The target is a HEAT repeat-containing protein from Pseudomonas, or possibly one domain of it. The site is a helical surface with a neighbouring loop near the start of the chain, and the binder is a 120-residue nanobody. All structures and outcomes here come from computational prediction, with nothing measured in a lab.

Target sequence: MMNYQAPQPYNKRALEKAFASRDVKSICEALVSVALNDPDWRWAQSKCLEFLRNESPDVRGLAATCLGHIARIHRQLDKEKVLIALREHLDDNIISGQIADALDDIDMFLR

Starting nanobody: QLQLVESGGGLVQAGGSLRLSCTASGRAVSMGWFRQGPGKEREFVARIDLVFGLTYYADSVKGRFTISRDNAKNTLYLQMNSLKSEDTAVYYCAALSFSSGGPYELYYSWGKGTRVTVSS

Co-folded model of the target and the binder:
Amino acid sequence: MMNYQAPQPYNKRALEKAFASRDVKSICEALVSVALNDPDWRWAQSKCLEFLRNESPDVRGLAATCLGHIARIHRQLDKEKVLIALREHLDDNIISGQIADALDDIDMFLR
Amino acid sequence: QLQLVESGGGLVQAGGSLRLSCTASGRAVSMGWFRQGPGKEREFVARIDLVFGLTYYADSVKGRFTISRDNAKNTLYLQMNSLKSEDTAVYYCAALSFSSGGPYELYYSWGKGTRVTVSS
Repeated sequence: MMNYQAPQPYNKRALEKAFASRDVKSICEALVSVALNDPDWRWAQSKCLEFLRNESPDVRGLAATCLGHIARIHRQLDKEKVLIALREHLDDNIISGQIADALDDIDMFLR
Repeated sequence: QLQLVESGGGLVQAGGSLRLSCTASGRAVSMGWFRQGPGKEREFVARIDLVFGLTYYADSVKGRFTISRDNAKNTLYLQMNSLKSEDTAVYYCAALSFSSGGPYELYYSWGKGTRVTVSS
């Protein structure tokens, strides 16, 4: 039986363009795509951590949610690094629920 | 909420092939397939990102199953080759969408499922 190879890389240039944009919708779509589908969880994690500091609470909240998705899908993260980053946002009143959900996902799926 | 309608299930001999279809009533950012075998928990099978085209497969189906879509018909396909008895399950189409307007919360929509039975 032949070993499965990942499909040809999706349009990574388009993802990088979306991440470089100021468009909240494009950034959020890109975060979901990498968190759910990118086999490179380290790159997906780095993008979520970057956008956790974004000026838009929609982007920050989704980035937190997507860190939880990476834990659920890959059963792998840089747990200490991600926990530190999420905990720095515990006083962010707008996204505190999404932070708490991400912390719960990490605890549940990274044992 | 999206409506998802699966089709293409049936009885097939081991080593055979089937193609599942799922038609969606509206737009999603990601679509995929999950399955639930007798006495088992629902498990992930395959997913495709509808904006960027990235695909992701469970290890158990890699190399045998291919997920694809027809944008014009808003239809998702799962080509299943080299079927095994352990592939016997109800296959569910799932779609992931953002809630209306924001705050960009994600929600799943699920189909009713289509049964695949693989016999020796």

Numbering is sequential along each chain and follows no antibody scheme. Every replacement is made in the binder, on the best design so far, called the parent sequence.

Pro103→Arg changes a residue that only grazes target Asp58. There is reason to expect stronger binding, and the replacement is kept. The arginine also makes little contact with Asp58, so direct contacts do not explain the gain, though attraction between opposite charges may help.

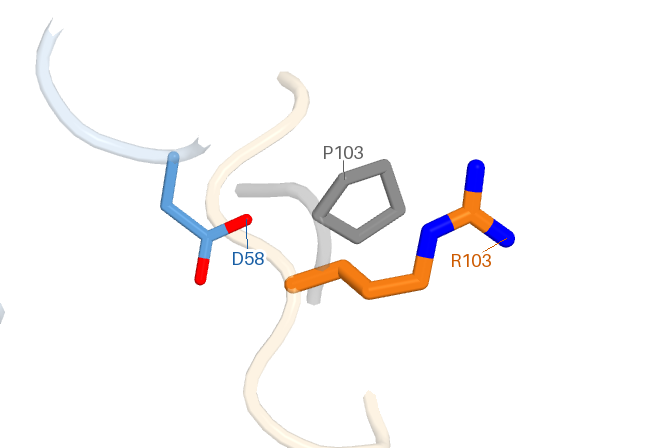
Pro103→Arg beside target Asp58, with the old side chain gray, the new one orange and the target blue. Only one of the repeated predictions is pictured each time, with dashes for its possible hydrogen bonds; only those that persist from model to model count as bonds in the text.

Leu54→Gly removes a side chain that rests against target Tyr10, Asn37 and Asp38. Predicted binding moves upward, and this design becomes the parent sequence. The nanobody shifts, and Gly54 forms a backbone-to-backbone hydrogen bond with target Gln8. Binder Val29 now meets target Glu29, while binder Asp49 and Arg103 gain hydrogen bonds to target Asn37 and the target Ile94 backbone, respectively. Glycine's small size and flexibility probably let the chains settle closer together.

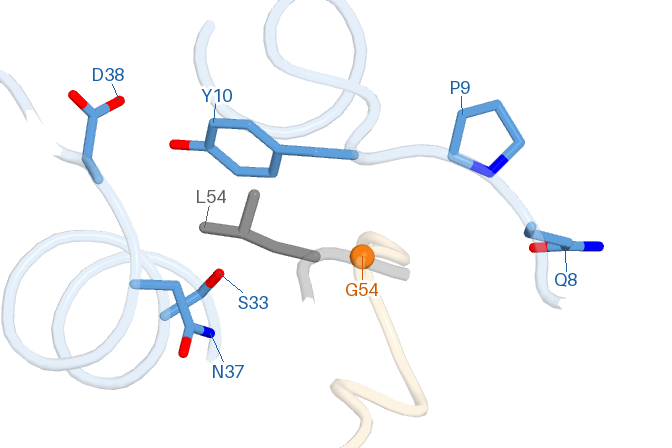
Leu54→Gly with target Gln8, Tyr10, Asn37 and Asp38.

Val51→Trp/Leu96→Tyr/Arg103→Lys alters three positions. Val51 lies against target Glu29, Leu96 brushes target Val32 and Leu36, and Arg103 now has a salt bridge to target Asp58 besides its bond to Ile94. Computationally, this design binds far less favorably than the parent sequence and is dropped. No reliable bound arrangement emerges. The two large aromatics may crowd the interface, but no single replacement can be blamed.

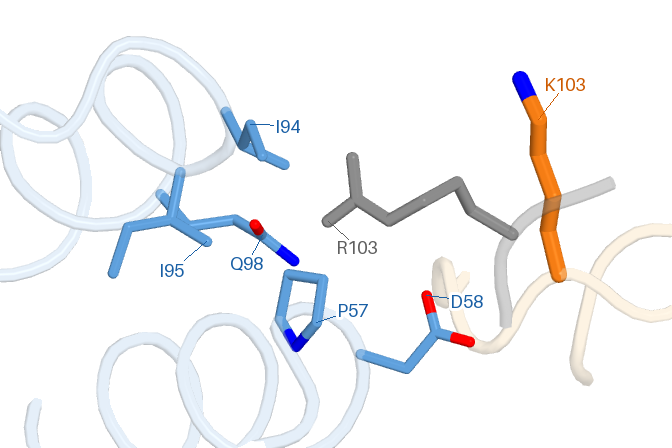
Arg103→Lys with target Asp58, Ile94 and Gln98.

Ser30→Glu lengthens a residue that has no consistent contact with the target. Relative to the parent sequence, the modelled interaction is neither stronger nor weaker, so serine stays. Glu30 reaches target Leu36 and hydrogen-bonds to target Asn37, but binder Val29 loses touch with target Glu29. The gain and loss may cancel.

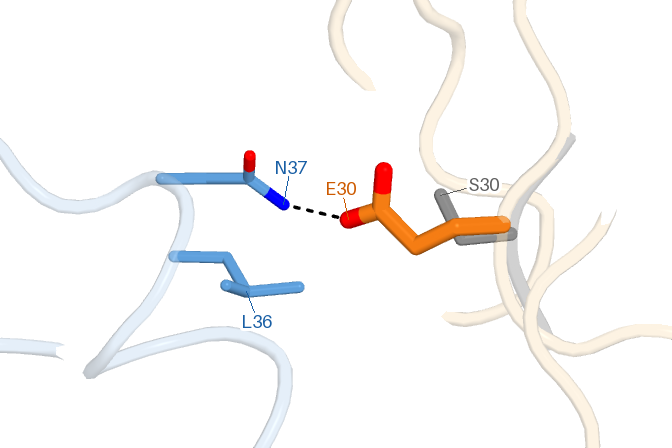
Ser30→Glu with target Leu36 and Asn37.

Tyr104→Phe takes the hydroxyl off a ring lying against target Lys25, Cys28 and Asp58, at a position that also has a backbone hydrogen bond to Asp58. Binding is expected to be about the same, and the parent sequence stands. Phenylalanine preserves all these contacts, suggesting that the hydroxyl adds little.

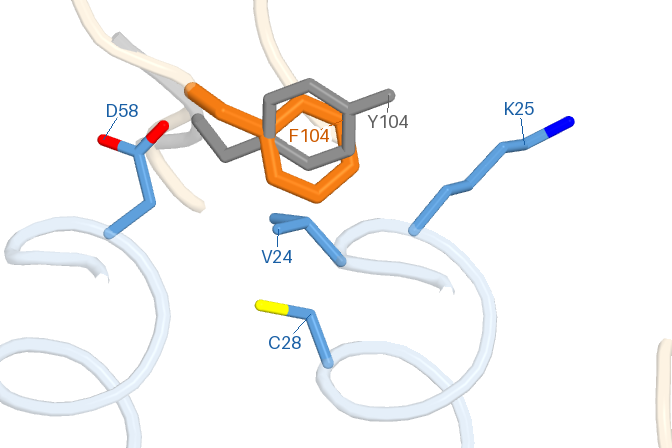
Tyr104→Phe with target Val24, Lys25, Cys28 and Asp58.

Arg27→Lys changes a residue that forms a salt bridge with target Glu29 but also sits near the positive charge of target Lys25. Predicted binding moves in neither direction, and arginine is retained. The lysine makes no lasting contact, so an attraction and a repulsion may have disappeared together.

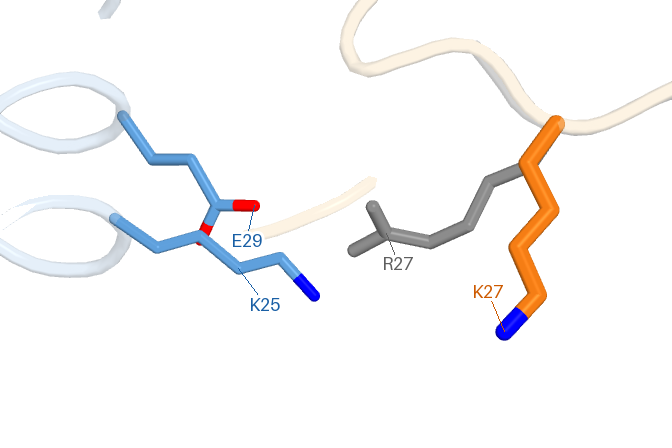
Arg27→Lys with target Lys25 and Glu29.

Leu50→Val/Gly101→Ser/Tyr107→Glu involves three residues with no regular hold on the target. Computationally, the design binds comparably to the parent sequence and is not carried forward. The new residues also stay clear of the target, which probably explains the result, although binder Val29 again slips off target Glu29.

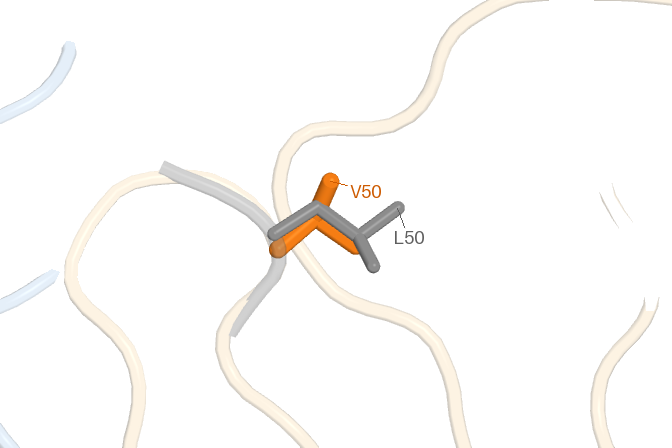
Leu50→Val, with no target residue close enough to be drawn.

Val29→Leu/Ser30→Glu/Gly101→Ser enlarges the residue touching target Glu29 and revisits two positions without steady contacts. Relative to the parent sequence, the modelled interaction is stronger, and all three replacements are kept. Leu29 spans target Glu29 and Val32, Glu30 hydrogen-bonds to target Asn37, and Ser101 remains free of the target. The longer leucine may preserve the packing lost when Glu30 came alone, but no design isolates it, so the gain belongs to the combination.

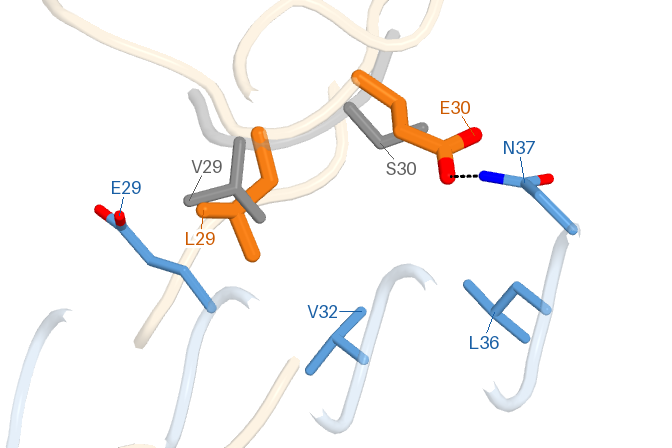
Val29→Leu/Ser30→Glu with target Glu29, Val32, Leu36 and Asn37.

Ile48→Pro replaces a side chain resting on target Pro7. There is reason to expect much weaker binding, and the design is set aside. The model cannot place this binder with confidence. Proline restricts the backbone and lacks an amide hydrogen, so it may distort the strand leading into the binder's contact loop.

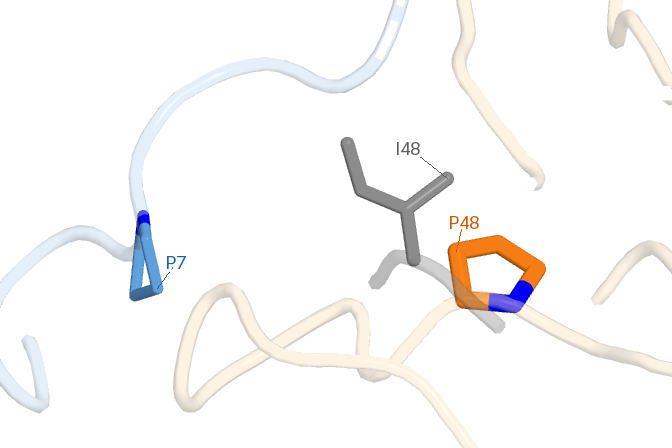
Ile48→Pro with target Pro7.

Leu106→Ser puts a small polar residue where leucine meets target Val32. The predicted direction for binding is downward, so leucine stays. Serine only skims target Leu62, Thr65 and His69, and is probably too short and polar to cover the hydrophobic patch.

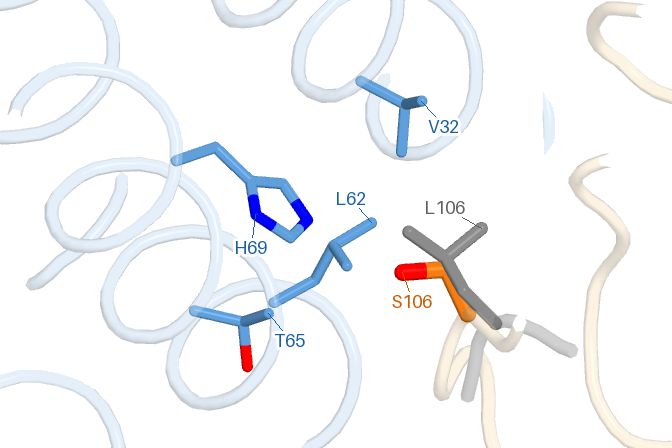
Leu106→Ser with target Val32, Leu62, Thr65 and His69.

Phe52→Leu changes a ring nestled among target Ala14, Leu15, Ala18, Glu29, Ala30 and Ser33, with its backbone hydrogen-bonded to that of target Asn11. Computationally, the design binds far less favorably than the parent sequence and is dropped. Of those partners, leucine keeps only Ala14, Leu15 and Ser33, and apparently underfills the pocket. Elsewhere, binder Asn71 loses a hydrogen bond to target Gln5, while binder Arg27 gains a salt bridge to target Glu29.

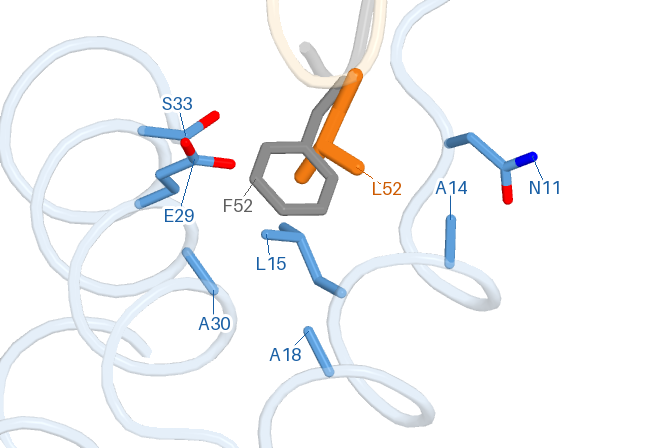
Phe52→Leu with target Asn11, Ala14, Leu15, Ala18, Glu29, Ala30 and Ser33.

Leu96→Val shortens a side chain in only glancing contact with target Val32 and Leu36. The modelled interaction is stronger than that of the parent sequence, and valine is carried forward. Val96 sits against target Leu36, and binder Tyr108 gains a hydrogen bond to target His69. The more compact side chain may allow a closer fit.

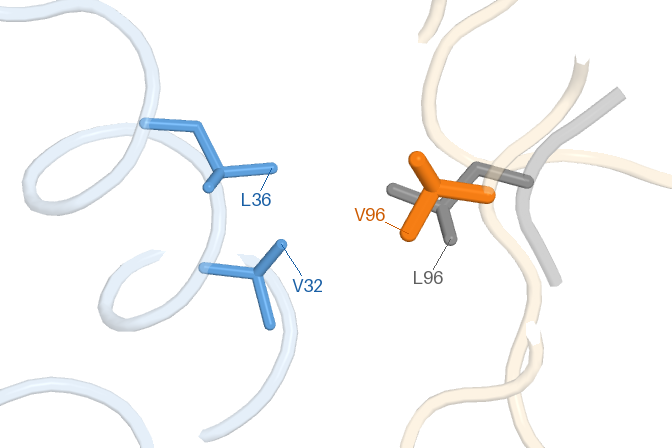
Leu96→Val with target Val32 and Leu36.

Glu30→Ser/Asp49→Tyr/Phe98→Met changes both polar and hydrophobic contacts. Glu30 hydrogen-bonds to target Asn37, Asp49 to target Ser33 and Asn37, and Phe98 covers target Cys28, Glu29, Val32 and Leu62. Binding is expected to be much weaker, and the parent sequence stands. Ser30 has no steady partner, Met98 retains only target Cys28, and Tyr49 lies against target Leu36 and Asn37, bonding to the Leu36 backbone. Binder Tyr56 takes over a hydrogen bond to target Asn37 from binder Arg47, and binder Val51 and Leu106 lose target Glu29 and Leu62, respectively. Thinner packing and rearranged hydrogen bonds could both contribute, but their shares cannot be separated.

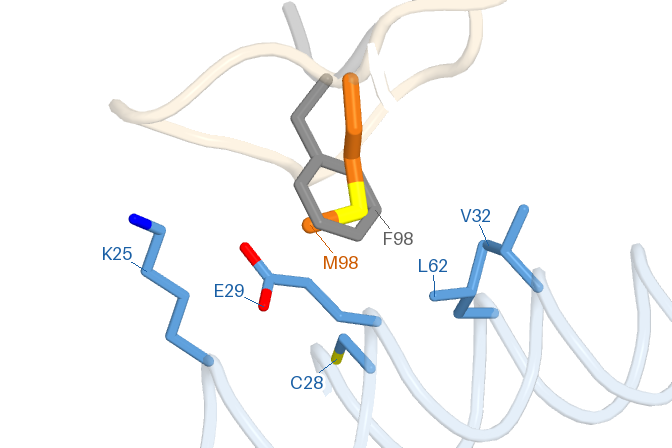
Phe98→Met with target Cys28, Glu29, Val32 and Leu62.

Asp49→Leu/Gly53→Asp/Ser101→Gly replaces the partner of target Ser33 and Asn37, a glycine that brushes target Gln8 through Tyr10, and a serine without steady contacts. Predicted binding moves sharply downward, and none of these replacements is kept. Leu49 touches target Tyr10 and Asn37, but its side chain cannot hydrogen-bond. Asp53 pairs its backbone with that of target Asn11, and binder Tyr56 meets target Tyr10. However, binder Arg19, Ile48 and Gly54 let go of target Met2, Pro7 and Gln8, respectively. The combination probably disturbs both the polar contacts and the grip on the N-terminal loop.

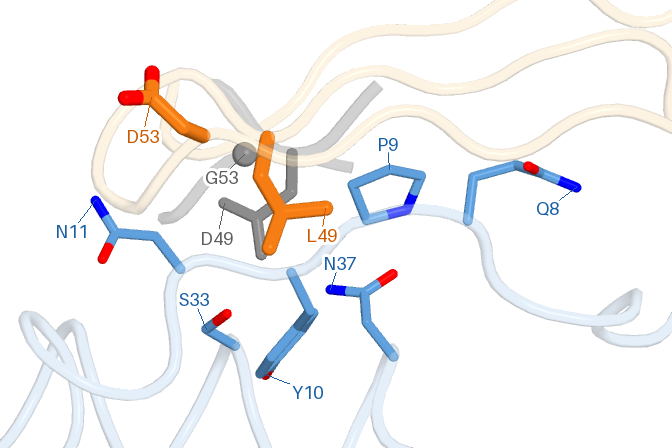
Asp49→Leu/Gly53→Asp with target Gln8 through Asn11, Ser33 and Asn37.

Asp49→Asn removes the charge, but keeps the size, of the residue bonded to target Ser33 and Asn37. Computationally, it binds less favorably than the parent sequence, so aspartate stays. Asn49 holds only Ser33, and binder Leu29 loses target Val32. A carboxylate, with both oxygens able to accept hydrogen bonds, seems better suited to bridging the two partners.

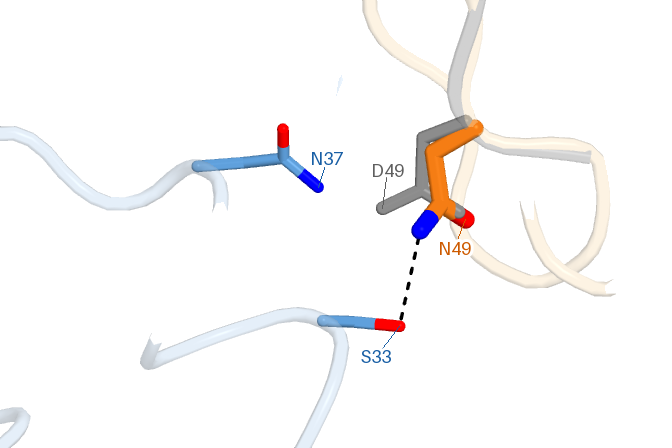
Asp49→Asn with target Ser33 and Asn37.

Phe52→Lys puts a flexible, charged side chain in place of the ring in the pocket around target Leu15 and Ala30. Relative to the parent sequence, the predicted interaction is far weaker, and phenylalanine is retained. There is no dependable bound structure to read contacts from, but burying a charge in this largely nonpolar pocket is likely to be costly.

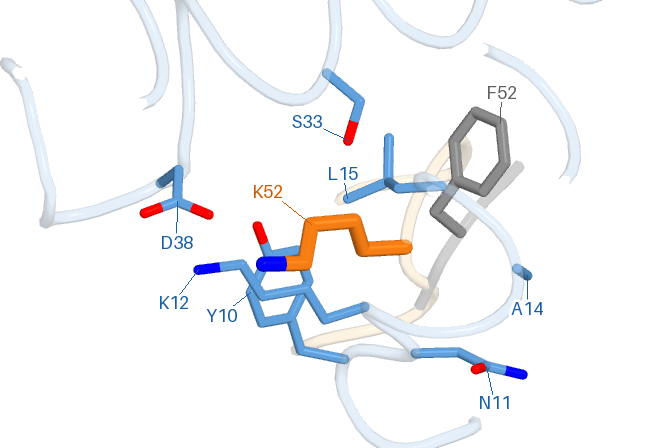
Phe52→Lys laid onto the parent sequence's pose, with target Asn11, Ala14, Leu15 and Ser33.

The best design overall carries Val29→Leu/Ser30→Glu/Leu54→Gly/Leu96→Val/Gly101→Ser/Pro103→Arg. It is predicted to bind far better than the starting nanobody, and its interface is modelled with confidence.

Final nanobody: QLQLVESGGGLVQAGGSLRLSCTASGRALEMGWFRQGPGKEREFVARIDLVFGGTYYADSVKGRFTISRDNAKNTLYLQMNSLKSEDTAVYYCAAVSFSSSGRYELYYSWGKGTRVTVSS

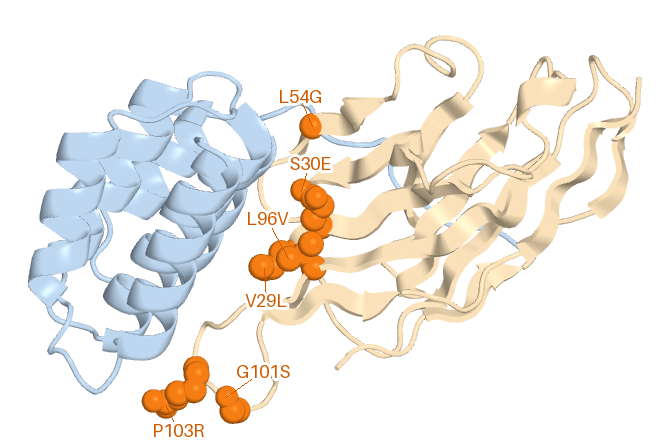
The whole final complex, with the target pale blue, the binder pale orange and the side chains that differ from the start as orange spheres.

For this target, the predictions favor phenylalanine at binder position 52, filling the pocket around target Leu15 and Ala30, and aspartate at 49, bridging target Ser33 and Asn37. They prefer glycine to leucine at 54, where the backbone pairs with the target's N-terminal loop, valine to leucine at 96 beside target Leu36, and arginine to proline at 103 facing target Asp58. Hydrophobic Leu106 is favored over target Val32 and Leu62. Binder Phe98 and Leu29 extend that cover and Glu30 adds a bond to target Asn37, though support for these three comes only from combined replacements. Either tyrosine or phenylalanine serves at binder position 104, and either arginine or lysine at 27.

The predictions disfavor a smaller aliphatic or a positively charged side chain at binder position 52, loss of the carboxylate at 49, proline at 48 and a small polar residue at 106. Bulky aromatics at 51 and 96 also warrant caution, although they appear only together and alongside Arg103→Lys.